Swapping side chains on a nanobody against flap endonuclease Xni

The target is the 5'-3' exonuclease domain of flap endonuclease Xni from Pseudoalteromonas translucida.

Target sequence: EQKKLVEFWAFAGDKTNDIPGVKGIGTKSAQLLVNNYSSVEDALNDDALSASLRKKLTENMDMYVISKQLVSLRTDINLGFSLKQLRL

Starting nanobody, numbered sequentially along the chain: QVQLVESGGGVVQPGRSLRLSCAASGFISGVLQRGWYRQAPGKQRELVASIVRKLGPINYADSVKGRFTISRDNSKNTMYLQMNSLKPEDTAVYYCATLFRDDEDGEFDLHWGQGTQVTVSS

In silico complex, binder last:
Amino acid sequence: EQKKLVEFWAFAGDKTNDIPGVKGIGTKSAQLLVNNYSSVEDALNDDALSASLRKKLTENMDMYVISKQLVSLRTDINLGFSLKQLRL
Amino acid sequence: QVQLVESGGGVVQPGRSLRLSCAASGFISGVLQRGWYRQAPGKQRELVASIVRKLGPINYADSVKGRFTISRDNSKNTMYLQMNSLKPEDTAVYYCATLFRDDEDGEFDLHWGQGTQVTVSS
Repeated sequence: EQKKLVEFWAFAGDKTNDIPGVKGIGTKSAQLLVNNYSSVEDALNDDALSASLRKKLTENMDMYVISKQLVSLRTDINLGFSLKQLRL
Repeated sequence: QVQLVESGGGVVQPGRSLRLSCAASGFISGVLQRGWYRQAPGKQRELVASIVRKLGPINYADSVKGRFTISRDNSKNTMYLQMNSLKPEDTAVYYCATLFRDDEDGEFDLHWGQGTQVTVSS
């Protein structure tokens, strides 16, 4: 569930929160990717992946990587804060 | 415009140390993240260490925690990666990178150095 959210935002991006995302991949494409694949590697290994999505992912892999890390940091910070509060 | 130049890579034996430098020329407002990334042959580029914004947390990949240290010298506009207790799996091309948001068009821009090879082998 949280893993799915991280991937979704890594694809779609969130300009309000300074998350770049993958250029040309919006909400609908991000949801499709997350629903059909467990990772970007799984998607790229699927011969049935559309040429358009394959091109966007391969040409913007660097931005996907940094977007995923930025989303994960924010998720980890929020989760870690909550866990620390509860475990006192 | 920003140019990033890495140095300090080389071939070392397991257990040894290396210190990478990333010298930046120029400065761009809107920096969101500075970091070190690495890419081994046939693998995706992965985050090694990062500094998010001016006061954000320092983050390390789990595989390097306790062995690698990221730091900055603002007077020299240089970022460092101290790599201790090197292992063969640390072998990769190491890149420094800066993510910023361009003032003119509001788009994200990711600047990379050209990379420095680190090889850890017996």

Every structure and binding outcome here comes from a computed prediction, not a measurement.

Q: What happens with methionine in place of the binder's Arg53 in CDR2, plus aspartate in place of Glu107 and tyrosine in place of Phe108 in CDR3?

A: Predicted binding is reduced. In the starting design, Arg53 forms a salt bridge with target Asp18, Glu107 pairs with target Lys15, and Phe108 rests on target Asp18, Ile19 and Pro20. Removing one charge and shortening the reach of another may weaken this patch, but the candidate cannot be placed reliably on the target to check.

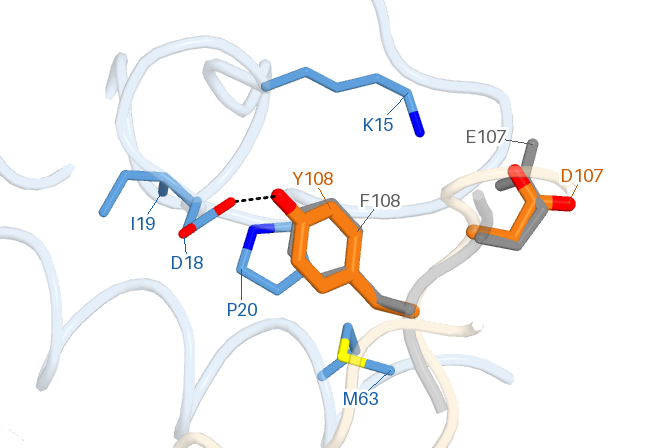
Tyrosine in place of Phe108 and aspartate in place of Glu107, with old side chains gray, new ones orange, and target residues including Lys15, Asp18 and Pro20 blue. Here and below, any dashes link polar atoms that lie close in one sampled model; the text goes by what most predictions agree on, which may be fewer bonds.

Q: What about asparagine in place of Arg53, with tryptophan in place of Leu99 and glutamine in place of Arg101 in CDR3?

A: This candidate is predicted to bind worse. Both arginines pair with target Asp18, and neutral amides cannot replace their charge. Leu99 sits against target Pro20, Met63 and Ile66, where tryptophan might be too bulky. Without a dependable model of the new complex, both explanations are guesses.

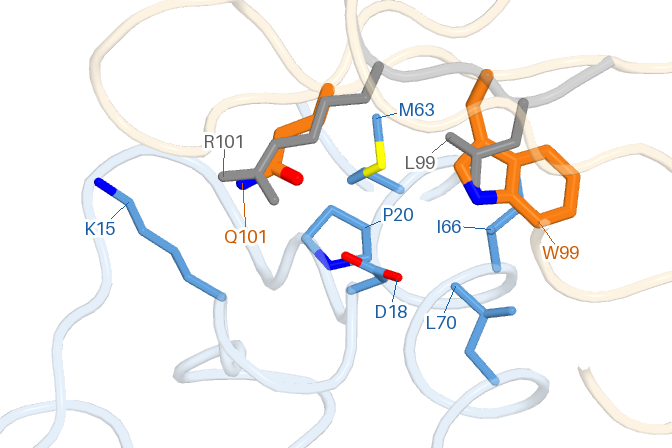
Tryptophan in place of Leu99 and glutamine in place of Arg101, with target Lys15, Asp18, Pro20, Met63 and Ile66.

Q: How does CDR2 take isoleucine in place of Val52 and glycine in place of Leu55?

A: Predicted binding is essentially unchanged, so the starting design remains the current lead. The larger Ile52 keeps valine's contact with target Leu73 and also reaches Leu70, while position 55 has no steady partner either way. Binder Asn59 gains a hydrogen bond to target Gln69 as binder Gln33 and Ser50 lose theirs, so gains and losses may cancel.

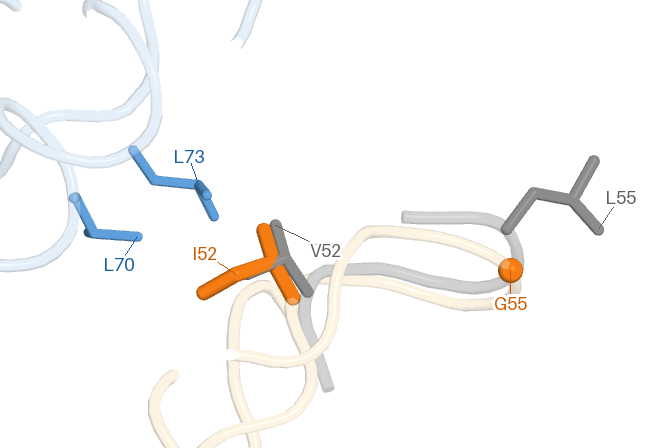
Isoleucine in place of Val52 and glycine in place of Leu55, with target Leu70 and Leu73.

Q: What if isoleucine in place of Val52 comes with lysine in place of Arg101 and tyrosine in place of Phe108?

A: Computed binding goes down. Besides pairing with target Asp18, Arg101 lies against target Lys15 and hydrogen bonds to its backbone. Lysine keeps the charge but lacks arginine's broad, flat tip, so it may not manage both jobs. The new arrangement is too uncertain to confirm this or to blame one swap.

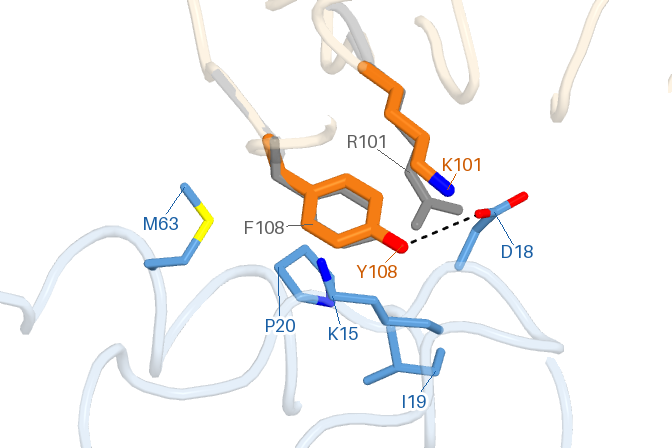
Tyrosine in place of Phe108 and lysine in place of Arg101, with target Lys15, Asp18, Ile19 and Pro20.

Q: And just lysine in place of Arg101 with tyrosine in place of Phe108?

A: The pair comes out behind in the prediction, so a loss does not require Ile52. Both original residues touch the target loop around Asp18, and changing them together may unsettle that fit. No trustworthy placement emerges to show how.

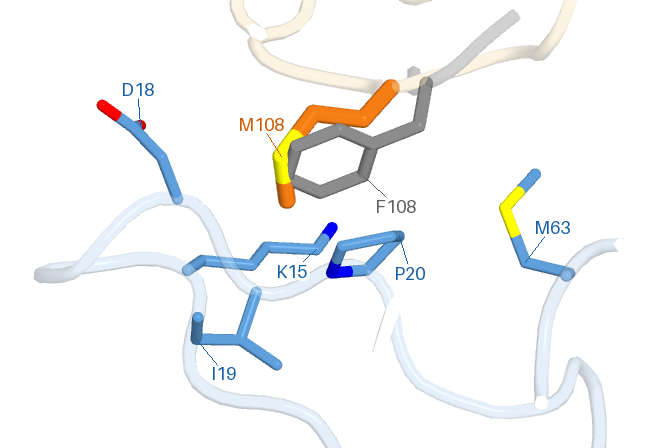
Methionine in place of Phe108, a separate swap, with target Lys15, Asp18, Ile19 and Pro20.

Q: What comes of phenylalanine in place of Gln33 in CDR1 and methionine in place of Phe108?

A: The prediction stays about level, and neither swap is kept. Gln33 touches target Ile66 and hydrogen bonds to Gln69, a bond that phenylalanine's side chain cannot make. Methionine offers a flexible hydrophobic chain where a ring met target Pro20. The new contacts are unresolved, leaving the tie unexplained.

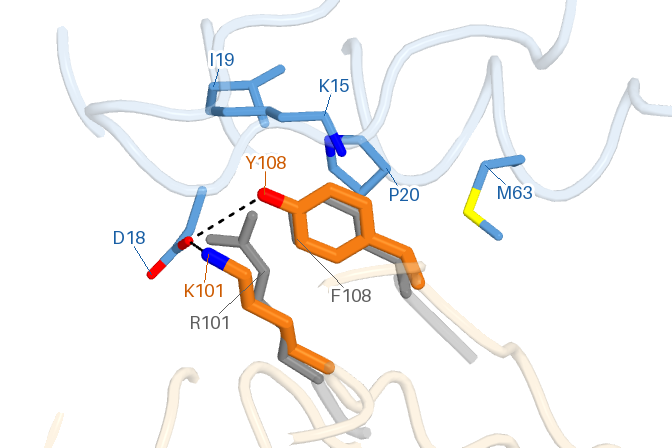
The earlier pair of tyrosine in place of Phe108 and lysine in place of Arg101, with target Lys15, Asp18, Pro20 and Met63.

Q: How does tryptophan in place of Gln33 fare with tyrosine in place of Phe108?

A: This candidate is predicted to bind far better and becomes the current lead. Trp33 keeps the contact with target Ile66 and the hydrogen bond to Gln69, offering a broad ring that still carries a donor. Tyr108 stays on target Asp18 and Pro20, leaves Ile19, and adds a hydrogen bond to Asp18. Binder Arg53 trades its salt bridge for a hydrogen bond to the backbone of target Asn17 and contact with Leu70.

Rings that both pack and hydrogen bond plausibly suit this partly greasy, partly polar surface. Neither swap is tested alone, however, and Tyr108 has also appeared in losing candidates, so the credit belongs to the pair.

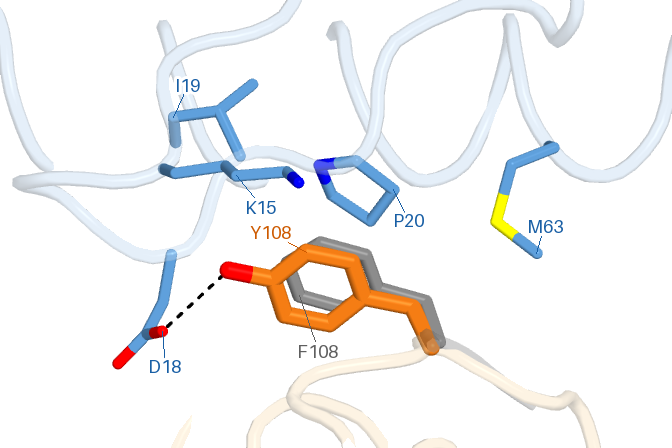
Tyrosine in place of Phe108, with target Lys15, Asp18, Ile19 and Pro20.

Q: What follows from phenylalanine in place of Trp33, arginine in place of Lys54 in CDR2, and lysine in place of Arg101?

A: The combination is expected to hurt. Phe33 still touches target Ile66 but loses the hydrogen bond to Gln69, a plausible cause. Lys101 preserves the salt bridge to target Asp18, and position 54 has no lasting contact before or after. Binder Arg53 also slips off target Leu70 and Leu73.

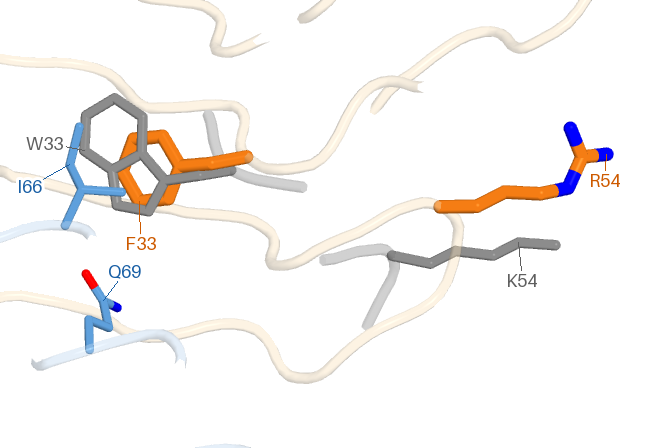
Phenylalanine in place of Trp33 and arginine in place of Lys54, with target Ile66 and Gln69.

Q: What about methionine in place of Arg53 and valine in place of Pro57 in CDR2, with lysine in place of Arg101?

A: Predicted binding is slightly improved, and all three swaps join the current lead. Met53 gives up arginine's contacts with target Asn17, Leu70 and Leu73. Val57 touches target Leu73 as proline did, binder Leu55 now joins it there, and Lys101 holds the bridge to target Asp18. The rearranged hydrophobic packing may offset what is lost. Lysine may be acceptable here because position 101 now supplies only a salt bridge, whereas it did more in the starting design.

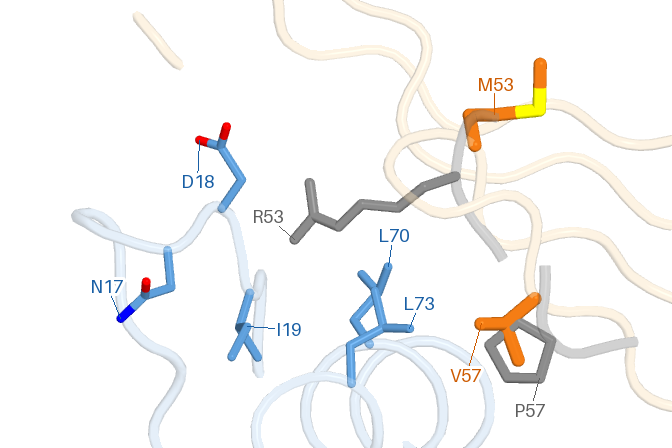
Methionine in place of Arg53 and valine in place of Pro57, with target Asn17, Asp18, Leu70 and Leu73.

Q: What is the effect of phenylalanine in place of Trp33 and glycine in place of Leu55?

A: Computed binding goes down sharply. Phe33 lies against target Ile66 and Leu70 but cannot hydrogen bond to Gln69, and Gly55 has no side chain to cover target Leu73. Binder Ser50 loses its bond to target Gln69, though binder Tyr37 gains one, and framework Arg45 loses its salt bridge to target Asp62. Both removals of Trp33 have now fared badly, suggesting that its ring donor matters, but glycine may share the blame.

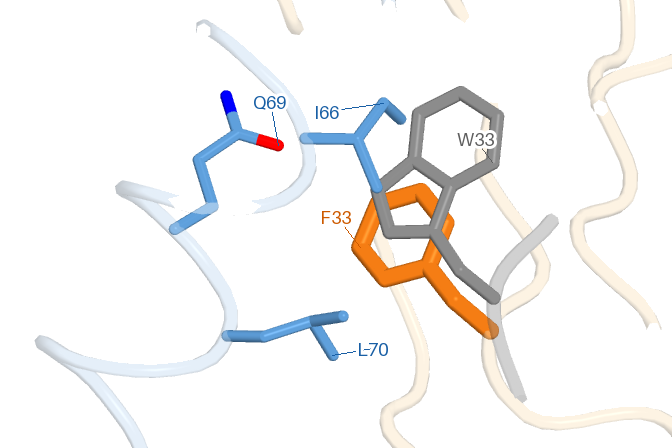
Phenylalanine in place of Trp33, with target Ile66, Gln69 and Leu70.

Q: How does CDR2 respond to methionine in place of Val52, valine in place of Leu55 and glutamate in place of Asn59?

A: The candidate comes out slightly behind in the prediction. Met52 covers target Gln69, Leu70 and Leu73 just as valine did, Val55 stays on Leu73, and Glu59 adds a hydrogen bond to Gln69. These contacts do not explain the dip.

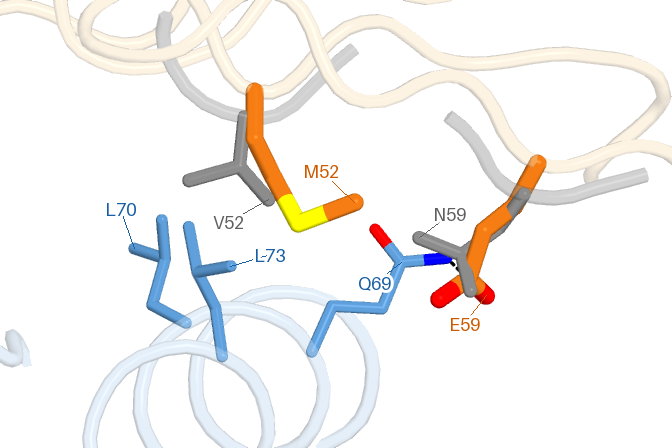
Methionine in place of Val52 and glutamate in place of Asn59, with target Gln69, Leu70 and Leu73.

Q: What if valine in place of Leu55 is paired with glutamate in place of Gly106 in CDR3?

A: Predicted binding is about the same, and the current lead stands. The smaller Val55 still reaches target Leu73. Where Gly106 only grazes target Lys15, Glu106 hydrogen bonds to it through the binder backbone, and binder Glu107 and Tyr108 also engage that lysine. The added contacts bring no clear net benefit.

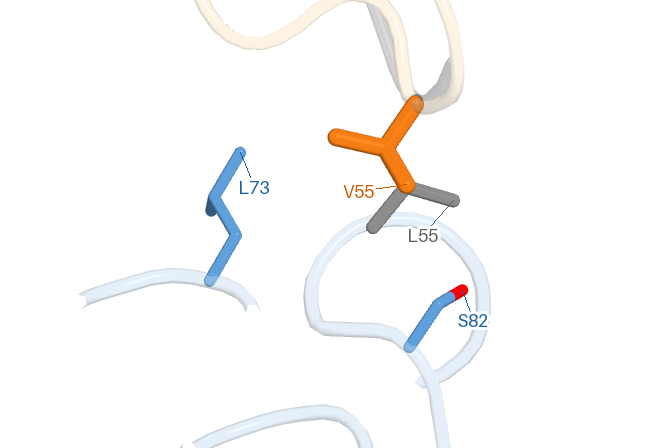
Valine in place of Leu55, with the old binder laid onto the new pose and target Leu73 and Ser82 drawn.

Q: What happens in CDR3 with arginine in place of Asp103 and tyrosine in place of Asp109?

A: Computed binding goes up slightly, making this the current lead. Neither position holds a steady contact with the target before or after. Nearby, however, binder Glu107 gains a salt bridge to target Lys15, and binder Tyr108 settles against the same residue. An indirect effect on loop shape or charge is possible, although those same contacts appeared in the previous candidate without a gain.

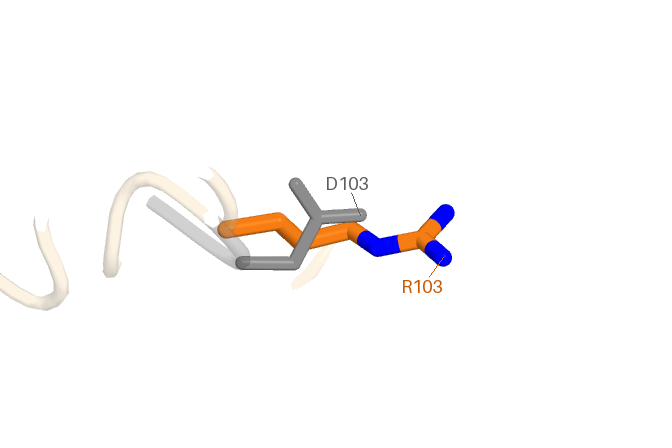
Arginine in place of Asp103, with no target residue close enough to be drawn.

Q: What about tryptophan in place of Leu55 and threonine in place of Val57?

A: The prediction is roughly a tie, so neither swap carries forward. Leu55 touches target Leu73 and Ile77, while Trp55 spreads over target Ser72, Arg74 and Ile77. The more polar Thr57 lets go of target Leu73, as does binder Val52. The large ring's new contacts may compensate for leaving that leucine.

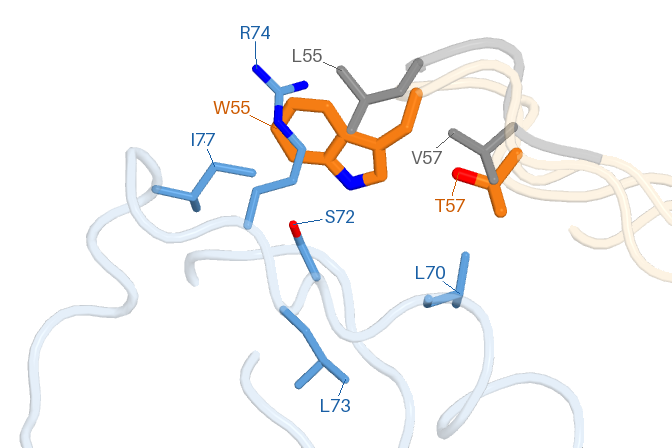
Tryptophan in place of Leu55 and threonine in place of Val57, with target Ser72, Leu73, Arg74 and Ile77.

Q: How do tyrosine in place of Ser50 and alanine in place of Val57, both in CDR2, fare?

A: Predicted binding is effectively unchanged, and the current lead stays. Tyr50 replaces serine's hydrogen bond to target Gln69 with packing against it, and Ala57 still reaches target Leu73. The serine's bond appears dispensable, at least when another contact takes over.

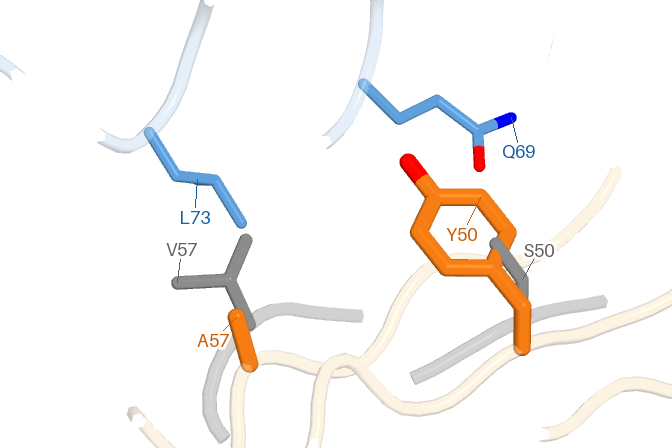
Tyrosine in place of Ser50 and alanine in place of Val57, with target Gln69 and Leu73.

Q: What comes of leucine in place of Ser50 and methionine in place of Tyr108?

A: This candidate is predicted to bind far worse. Leu50 touches target Leu73 instead of bonding to Gln69. Met108 covers target Lys15, Asp18, Ile19 and Pro20 but lacks tyrosine's hydrogen bond to Asp18. Binder Trp33 also loses its bond to target Gln69, and binder Val52 leaves target Leu70 and Leu73. Hydrophobic contact seems a poor substitute for these polar links taken together, though the two swaps cannot be separated.

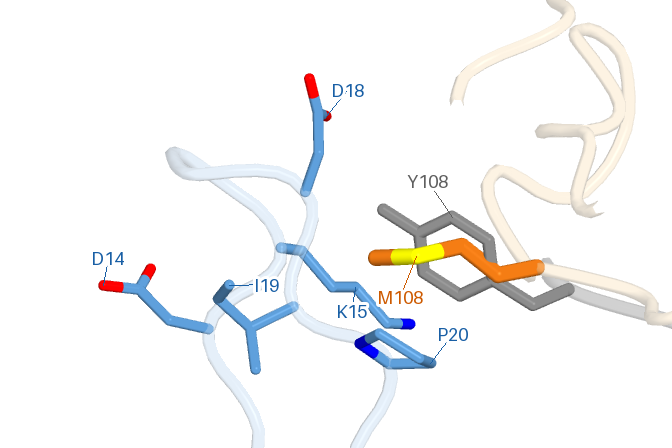
Methionine in place of Tyr108, with target Lys15, Asp18, Ile19 and Pro20.

The best design overall carries Trp33, Met53, Val57, Lys101, Arg103, Tyr108 and Tyr109. It is predicted to bind far better than the start, with moderate confidence in the modelled interface.

Final sequence: QVQLVESGGGVVQPGRSLRLSCAASGFISGVLWRGWYRQAPGKQRELVASIVMKLGVINYADSVKGRFTISRDNSKNTMYLQMNSLKPEDTAVYYCATLFKDREDGEYYLHWGQGTQVTVSS

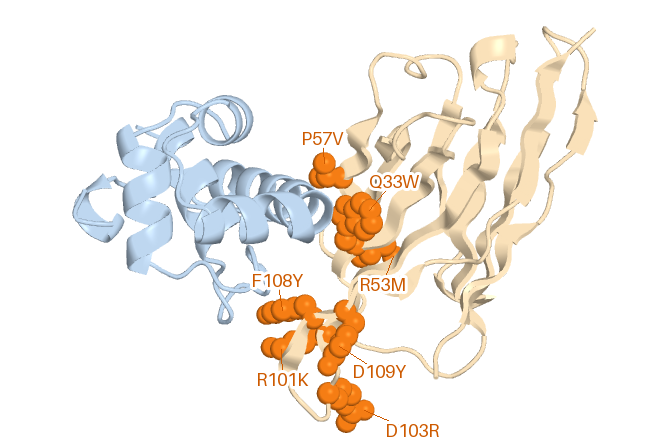
The whole final complex, with the target pale blue, the binder pale orange, and side chains that differ from the start as orange spheres.

The predictions favor a binder that combines aromatic packing with hydrogen bonding: tryptophan at 33 against target Ile66 and Gln69, together with tyrosine at 108 against target Asp18 and Pro20. The best design also matches the target loop's charges, with a positive residue at binder position 101 facing Asp18 and glutamate at 107 facing Lys15.

Around these, the favored interface is largely hydrophobic. Binder Val52, Leu55 and Val57 gather on target Leu73 and tolerate some variation in size, while binder Leu99 and Leu110 cover target Pro20, Met63 and Ile66, and framework Tyr37 and Trp112 rest on target Asp62. The predictions argue against combinations that strip away the hydrogen bonds at 33 or 108, especially alongside glycine at 55 or leucine at 50, and against those that remove all the positive charge facing target Asp18.